A binder for this site on an Actinomycetes nuclear transport factor 2 family protein must cover a largely nonpolar stretch of helix and loop while accommodating a serine hydroxyl and several charged side chains.

The target sequence is: MDETTAVEDARDGATTPSQVVTGFVAAFGTREAARLAPYLHEDIEFQAYGDAPVHGRDAVLAIWAGVFASMAAVEFRTLNRATNGDLVIEEQVHGLGLPGRPVAPIRNMAVYRVQHGRIIEWRDYTNPEYARTLM

The starting minibinder is: RKPVTRRLMRKVRREALRRMKAAKADSLSGTLTITDDDGDKRDVYYIIVKIGDGDDDDDENNYKLFSFFL

Folding the sequences together gives this model.
């Protein structure tokens, strides 16, 4: 069963925070920003460590549309997960491939808050100096 | 690897924005070469995206930059 299709069918019901994040992380493999939209609350706040927060689903989708258009590869996967109520905390690998370069397996930590089956807060943590050594 | 300074990042952002505006685009990526404060040439792959409705170049609510030093 297609994970994306199953998540769309489950959105009418009691989709858990964990299930939402699983679907969201998997959706990056499609490299289509529109596929991220069903997982995002209209008022989402996204913040990468050290950056100003980004407000709103449209802004977040614009960012990832830009990244998908620019990168040769975007391959996100979960290594470990913990939950605390509506929070999902993940250790992830963000596989990023610049044009003409191998996929860099960048270790990442992320925190998601989920309300009514949609991510309303997303904080990314990575070490940019470390990430640079892999790229 | 040589560190990336805030001054170097500002240079990259300024040039990425100039290119995006010249292309009349809401998103642009590419490679640019920038000279750092030590005189070393640094090649950078950048992604610049317009994310807000304002025009202030220094306002991070209007533009998002990703940069990858090569």
């Amino acid at each position: 069963m297609d994970e994306t299709t199953a998540v769309e069918d489950a959105r009418d019901g009691a989709t858990t925070p964990s299930q939402v994040v699983t679907g969201f992380v998997a959706a990056f493999g499609t490299r289509e920003a529109a596929r991220l939209a069903p997982y995002l609350h209209e008022d989402i706040e996204f913040q990468a460590y050290g950056d100003a927060p980004v407000h709103g689903r449209d802004a977040v989708l614009a960012i990832w549309a830009g990244v998908f258009a620019s990168m040769a590869a975007v391959e996100f996967r979960t290594l470990n997960r913990a939950t605390n109520g509506d929070l999902v905390i993940e250790e992830q690998v963000h596989g990023l491939g610049l044009p003409g370069r191998p996929v860099a397996p960048i270790r990442n930590m992320a925190v998601y808050r989920v309300q009514h089956g949609r991510i309303i807060e997303w904080r990314d943590y990575t070490n940019p100096e470390y990430a640079r050594t892999l790229m | 690897r040589k560190p990336v300074t805030r001054r170097l990042m500002r240079k990259v952002r300024r040039e990425a924005l100039r290119r995006m505006k010249a292309a009349k685009a809401d998103s642009l990526s590419g490679t640019l070469t920038i000279t750092d404060d030590d005189g070393d040439k640094r090649d950078v792959y950048y992604i610049i995206v317009k994310i807000g409705d304002g025009d202030d170049d220094d306002d991070e609510n209007n533009y998002k930059l990703f940069s990858f030093f090569l």

Computation, not measurement, supplies every structure and every verdict on binding. Each design modifies the incumbent, the best so far, and its substitutions are kept only if it does better.

How does P3T+S29G+E60D+F68L alter the way the binder recognises the target? Predicted recognition worsens sharply. In the incumbent, F68 rests against target M71, L98 and M135, while S29 and E60 hydrogen-bond to target S70 and the A52 backbone, respectively. Smaller replacements may fall short, though no reliable pose emerges to confirm this.

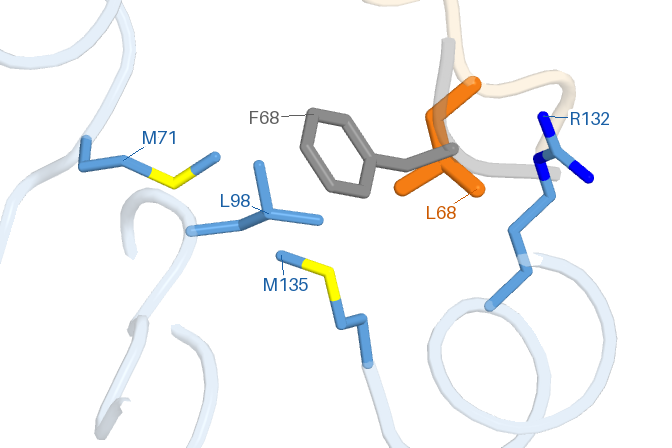
F68L is shown with target M71, L98, R132 and M135, with the old side chain gray, the new orange and target residues blue. Only one of the repeated predictions is pictured each time, with dashes for its possible hydrogen bonds; the description keeps to bonds found in a majority of the models.

Is there any binding benefit from V4L+K64P? None, it is a large predicted liability. Binder L4 still meets target R132, but P64 loses the lysine's salt bridge to target D51 and its contact with I63. Proline, lacking a backbone NH, may also disturb the binder's third strand.

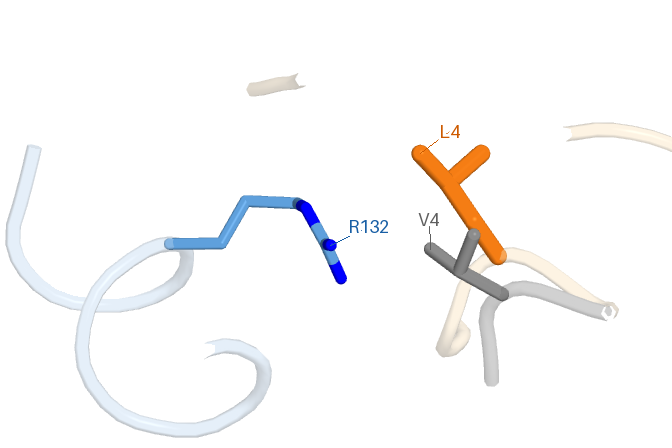
V4L is shown beside target R132.

What happens to affinity when E60D+F68M+F69M+L70F is introduced? Predicted affinity falls steeply, with no dependable pose. The binder gives up the F68 ring that lay against target M71, L98 and M135, and flexible methionine may replace it poorly. The other substitutions could share the blame.

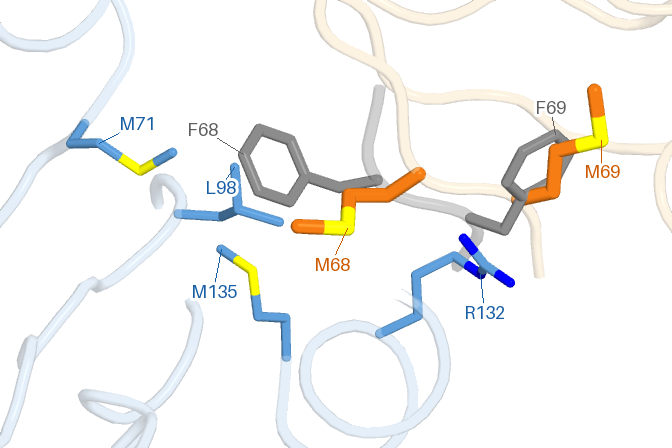
F68M+F69M is shown with target M71, L98, R132 and M135.

How does V4Y+I47H+V49L+F69Q affect recognition? Modelled recognition becomes much worse, and placement is uncertain. The incumbent's second strand sets I47 against target S70 and V49 against target A62. A polar histidine and a longer leucine may fit that helix badly.

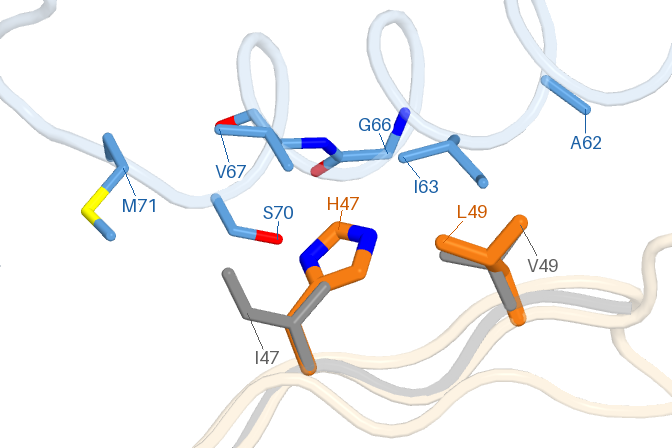
I47H+V49L is overlaid on the earlier pose, near target A62, I63 and S70.

Does R1H+Y45W bring any binding benefit? No, it carries a heavy predicted cost. Binder H1 keeps touching target T133. Binder W45 contacts target S70, M71 and L98, but loses the tyrosine's hydrogen bond to the S70 backbone and its contact with P99. Binder F68 also leaves target L98, suggesting that the larger ring disturbs nearby packing.

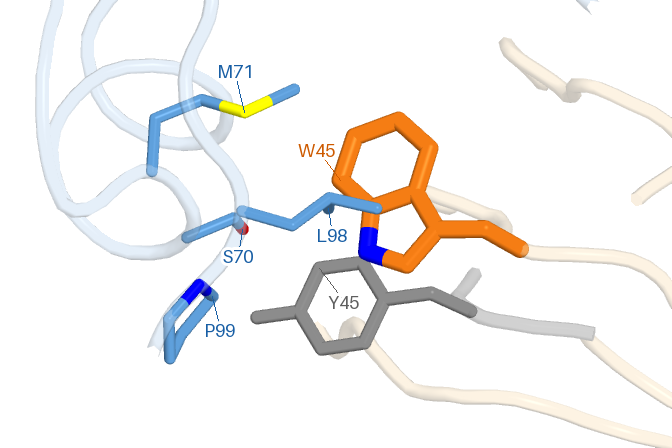
Y45W is shown with target S70, M71, L98 and P99.

What does V4L+Y45L+I51M+F66Y do to affinity? Computed affinity drops greatly, and no pose is trustworthy. Leucine removes the hydrogen-bonding hydroxyl of binder Y45, while F66Y adds a hydroxyl where the ring met nonpolar target I63 and V67. Either could be a mismatch.

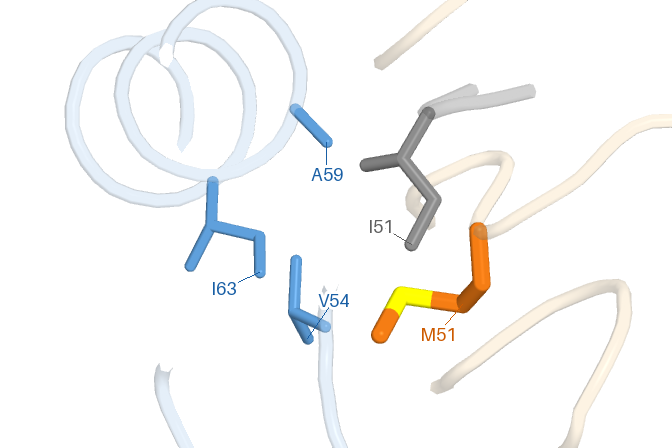
I51M is shown with target V54, A59 and I63.

How does recognition respond to V4T+E60D+F69V+L70P? It is predicted to worsen severely, leaving the pose unresolved. Aspartate may be too short to keep binder E60's hydrogen bond to the target A52 backbone, and proline replaces the leucine that touched target R101.

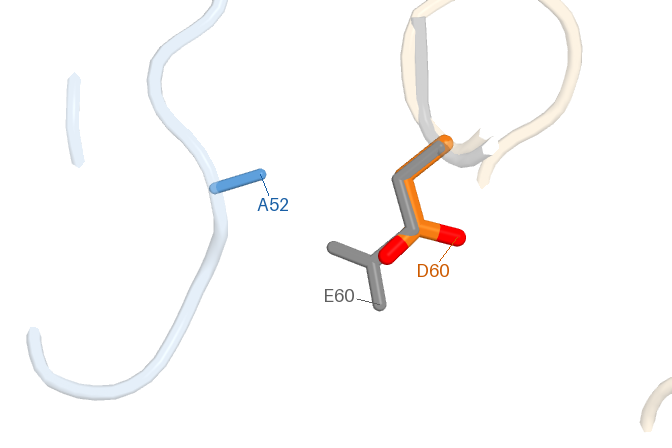
E60D is overlaid on the earlier pose, beside target A52.

Is binding helped by S27L+I47L+N61K+L70A? No, the predicted loss is large. Leucine moves the branch point of binder I47, which met target S70, and alanine shortens the side chain facing target R101. Without a credible pose, the contacts cannot identify the cause.

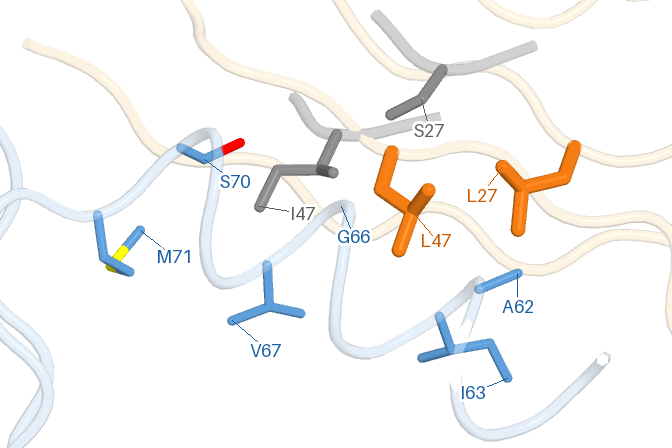
I47L+S27L is shown with target G66, V67 and S70.

What happens to affinity with I47S+I51K? Expected affinity falls sharply, and the binder finds no reliable placement. Its I51 had nestled among target V54, A59 and I63, a nonpolar patch that probably disfavors lysine. Serine also removes much of the surface that binder I47 offered target S70.

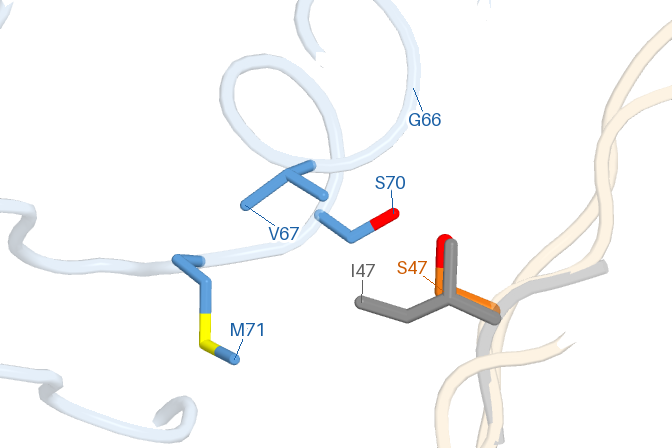
I47S is overlaid on the earlier pose, near target G66, V67, S70 and M71.

How does K2L+V4K+V49Y+I51R change recognition? Predicted recognition deteriorates badly, with no convincing pose. Tyrosine may be too bulky where binder V49 met target A62, and arginine brings charge to the position that covered target V54, A59 and I63.

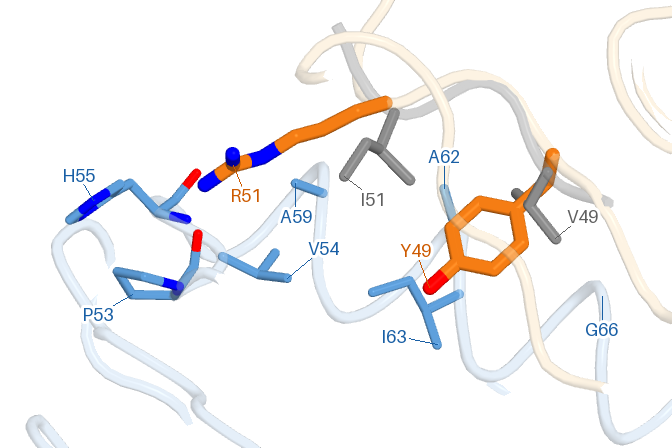
I51R+V49Y is overlaid on the earlier pose, near target V54, A59, A62 and I63.

Does binding gain from V4Q+S27Y+S29L+I47A? No, it is predicted to suffer greatly. The binder docks differently: its Y27 contacts target L87 and hydrogen-bonds to R113, while its L29 and A47 meet target V111 and I89. Removing side chains that engaged target S70 may help dislodge it.

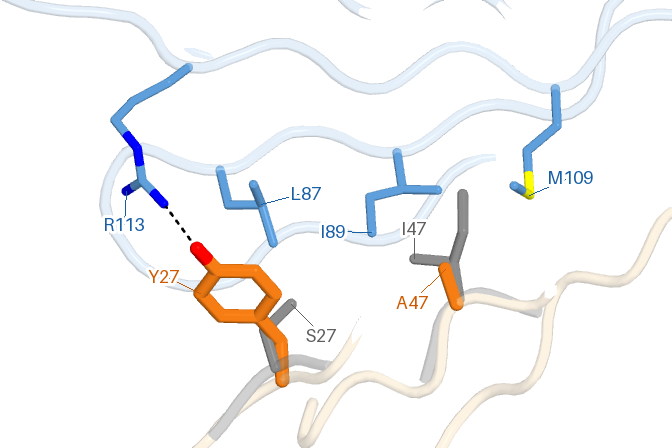
I47A+S27Y is shown near target L87, I89 and R113, with the old binder overlaid on the new pose.

Where does affinity go with S29R+I51L+F69L+L70Y? Modelled affinity falls a long way, and the pose is uncertain. Arginine may crowd the spot where binder S29 hydrogen-bonded to target S70, and leucine may fit target V54, A59 and I63 less well than isoleucine.

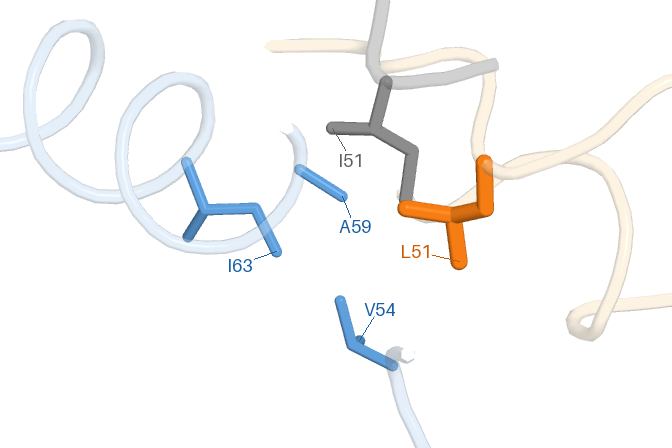
I51L is shown with target V54, A59 and I63.

How does K2L+I51M alter recognition? It worsens greatly in the prediction, with no dependable pose. Binder K2 had no lasting target contact, so suspicion falls on losing the branched I51 against target V54, A59 and I63. An indirect effect of K2L remains possible.

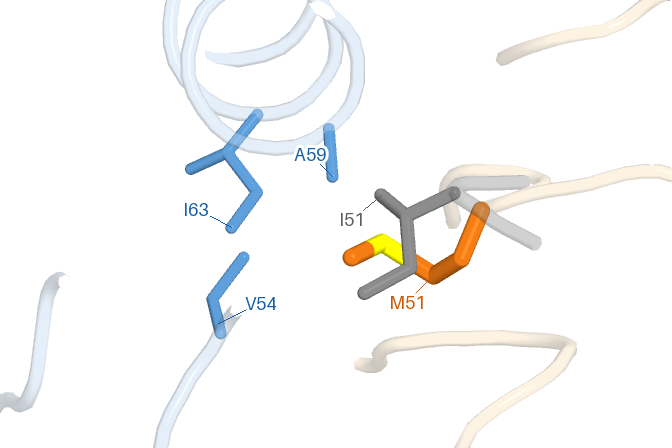
I51M appears beside target V54, A59 and I63.

Is there any binding benefit from R1S+S27T? Yes, a predicted benefit. Binder S1 gives up the arginine's contact with target T133, but T27 now sits against target G66, which serine only grazed. Binder I47 also reaches target M71. Threonine's extra methyl plausibly fills space left by glycine, although neither substitution is tested alone. Both enter the new incumbent.

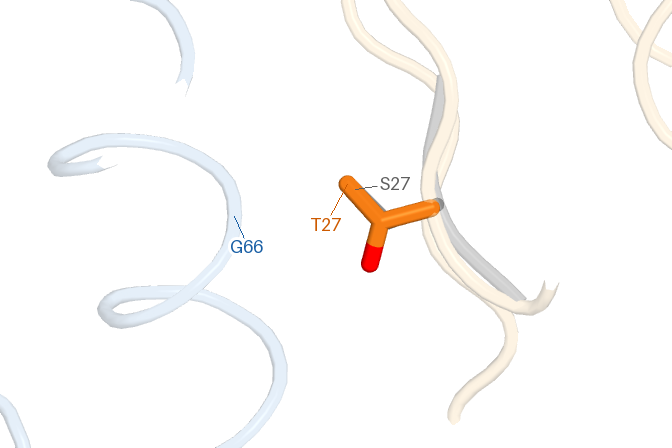
S27T is shown beside target G66.

What happens to affinity when S29Q+F66V is introduced? Predicted affinity holds roughly steady. Binder Q29 loses the hydrogen bond to target S70, and V66 only brushes target I63 and V67. The pose shifts and binder Y45 loses its contacts, while its I47 gains target G66 and V67 and its V49 gains target I63, perhaps compensating. The incumbent stays.

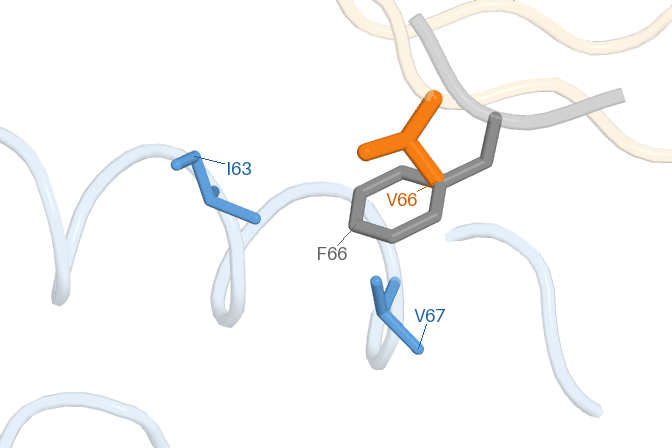
F66V is shown with target I63 and V67.

How does S29L+E60Q+F66A+F68Q affect recognition? Computed recognition is far poorer, with no reliable placement. The binder's third strand loses the rings that covered target I63, V67, M71, L98 and M135. Small alanine and polar glutamine probably cannot cover so much nonpolar surface.

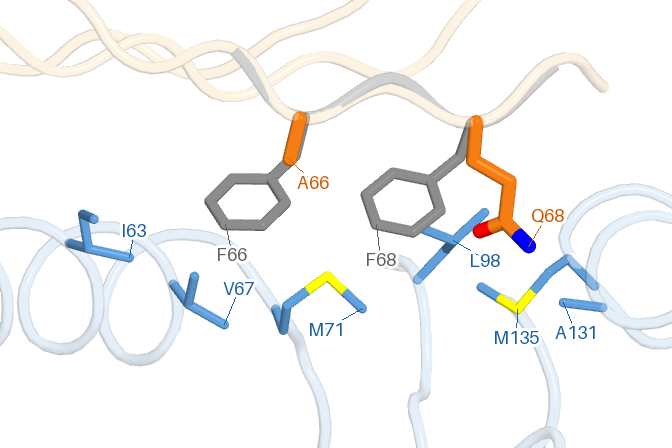
F68Q+F66A is overlaid on the earlier pose, near target I63, V67, M71, L98 and M135.

Does I47T+V49W+E60Y+L70D offer any binding benefit? None, it is a major predicted liability, and the pose is unresolved. Threonine offers target S70 and M71 less nonpolar surface than binder I47 did, and tryptophan may crowd target A62.

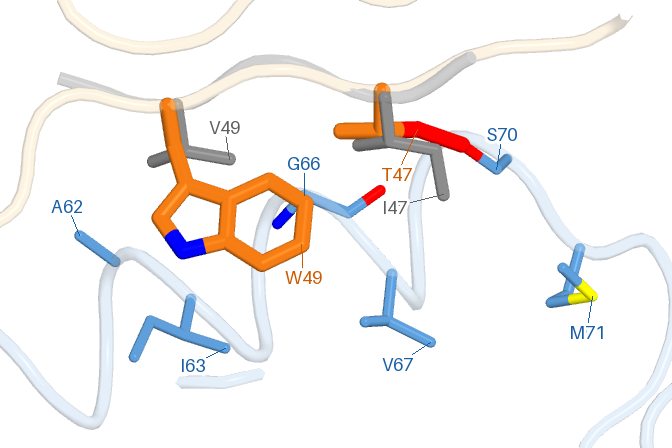
I47T+V49W is shown with target A62, S70 and M71.

What does K21R+K50R+K64Y+F66M do to affinity? Predicted affinity rises. Binder Y64 trades the salt bridge with target D51 for a hydrogen bond and lies against target D51, V54 and I63. Binder M66 keeps target V67 but releases I63, which binder V49 now touches, and binder F68 gains target L96. The new arginines make little or no contact. Tyrosine's combination of ring and hydroxyl may explain the gain, but it is not isolated. All these substitutions are kept.

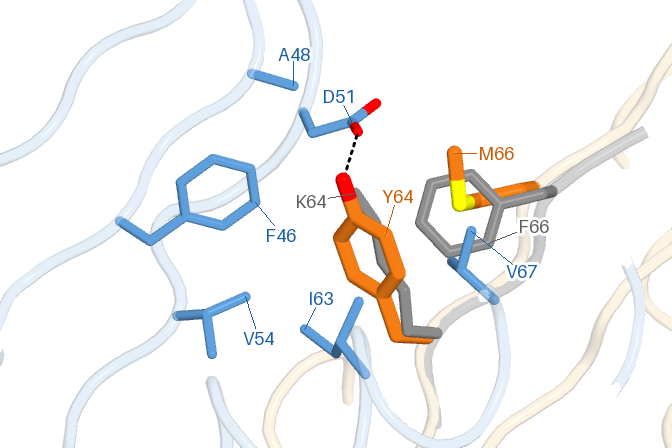
K64Y+F66M is shown with target D51, V54, I63 and V67.

The best design overall carries R1S+K21R+S27T+K50R+K64Y+F66M and has a confidently predicted interface: SKPVTRRLMRKVRREALRRMRAAKADTLSGTLTITDDDGDKRDVYYIIVRIGDGDDDDDENNYYLMSFFL

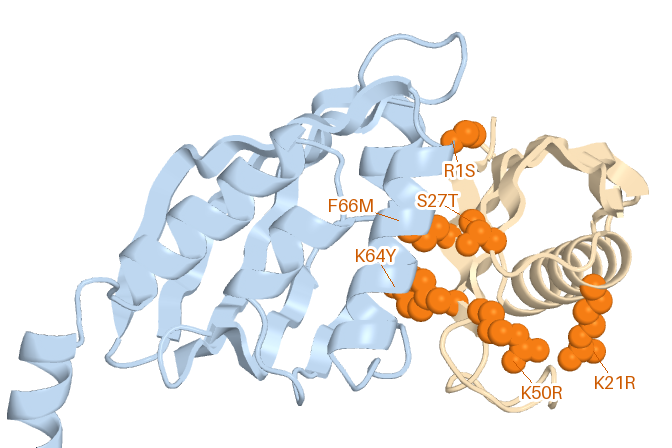
The final complex shows the target in pale blue and the binder in pale orange, with side chains that differ from the start as orange spheres.

The predictions favor a closely fitted, mostly nonpolar binder face. Branched I47, V49 and I51 follow the target from S70 and M71, past A62 and I63, to A59 and V54, while the binder's F68 ring covers target M71, L96, L98 and M135. Hydroxyl-bearing side chains complete the fit: binder T27 sits over target G66, and binder Y45 and Y64 combine packing with hydrogen bonds to the target S70 backbone and D51. Binder positions 29 and 66 appear more tolerant, with serine and methionine serving in the best design.

The predictions disfavor designs that put proline at binder position 64, enlarge V49, or replace Y45, I47, I51 or F68, even with similar residues. Designs altering binder V4, E60, F69 or L70 also fare poorly. Because substitutions always come in groups, each of these preferences is an inference.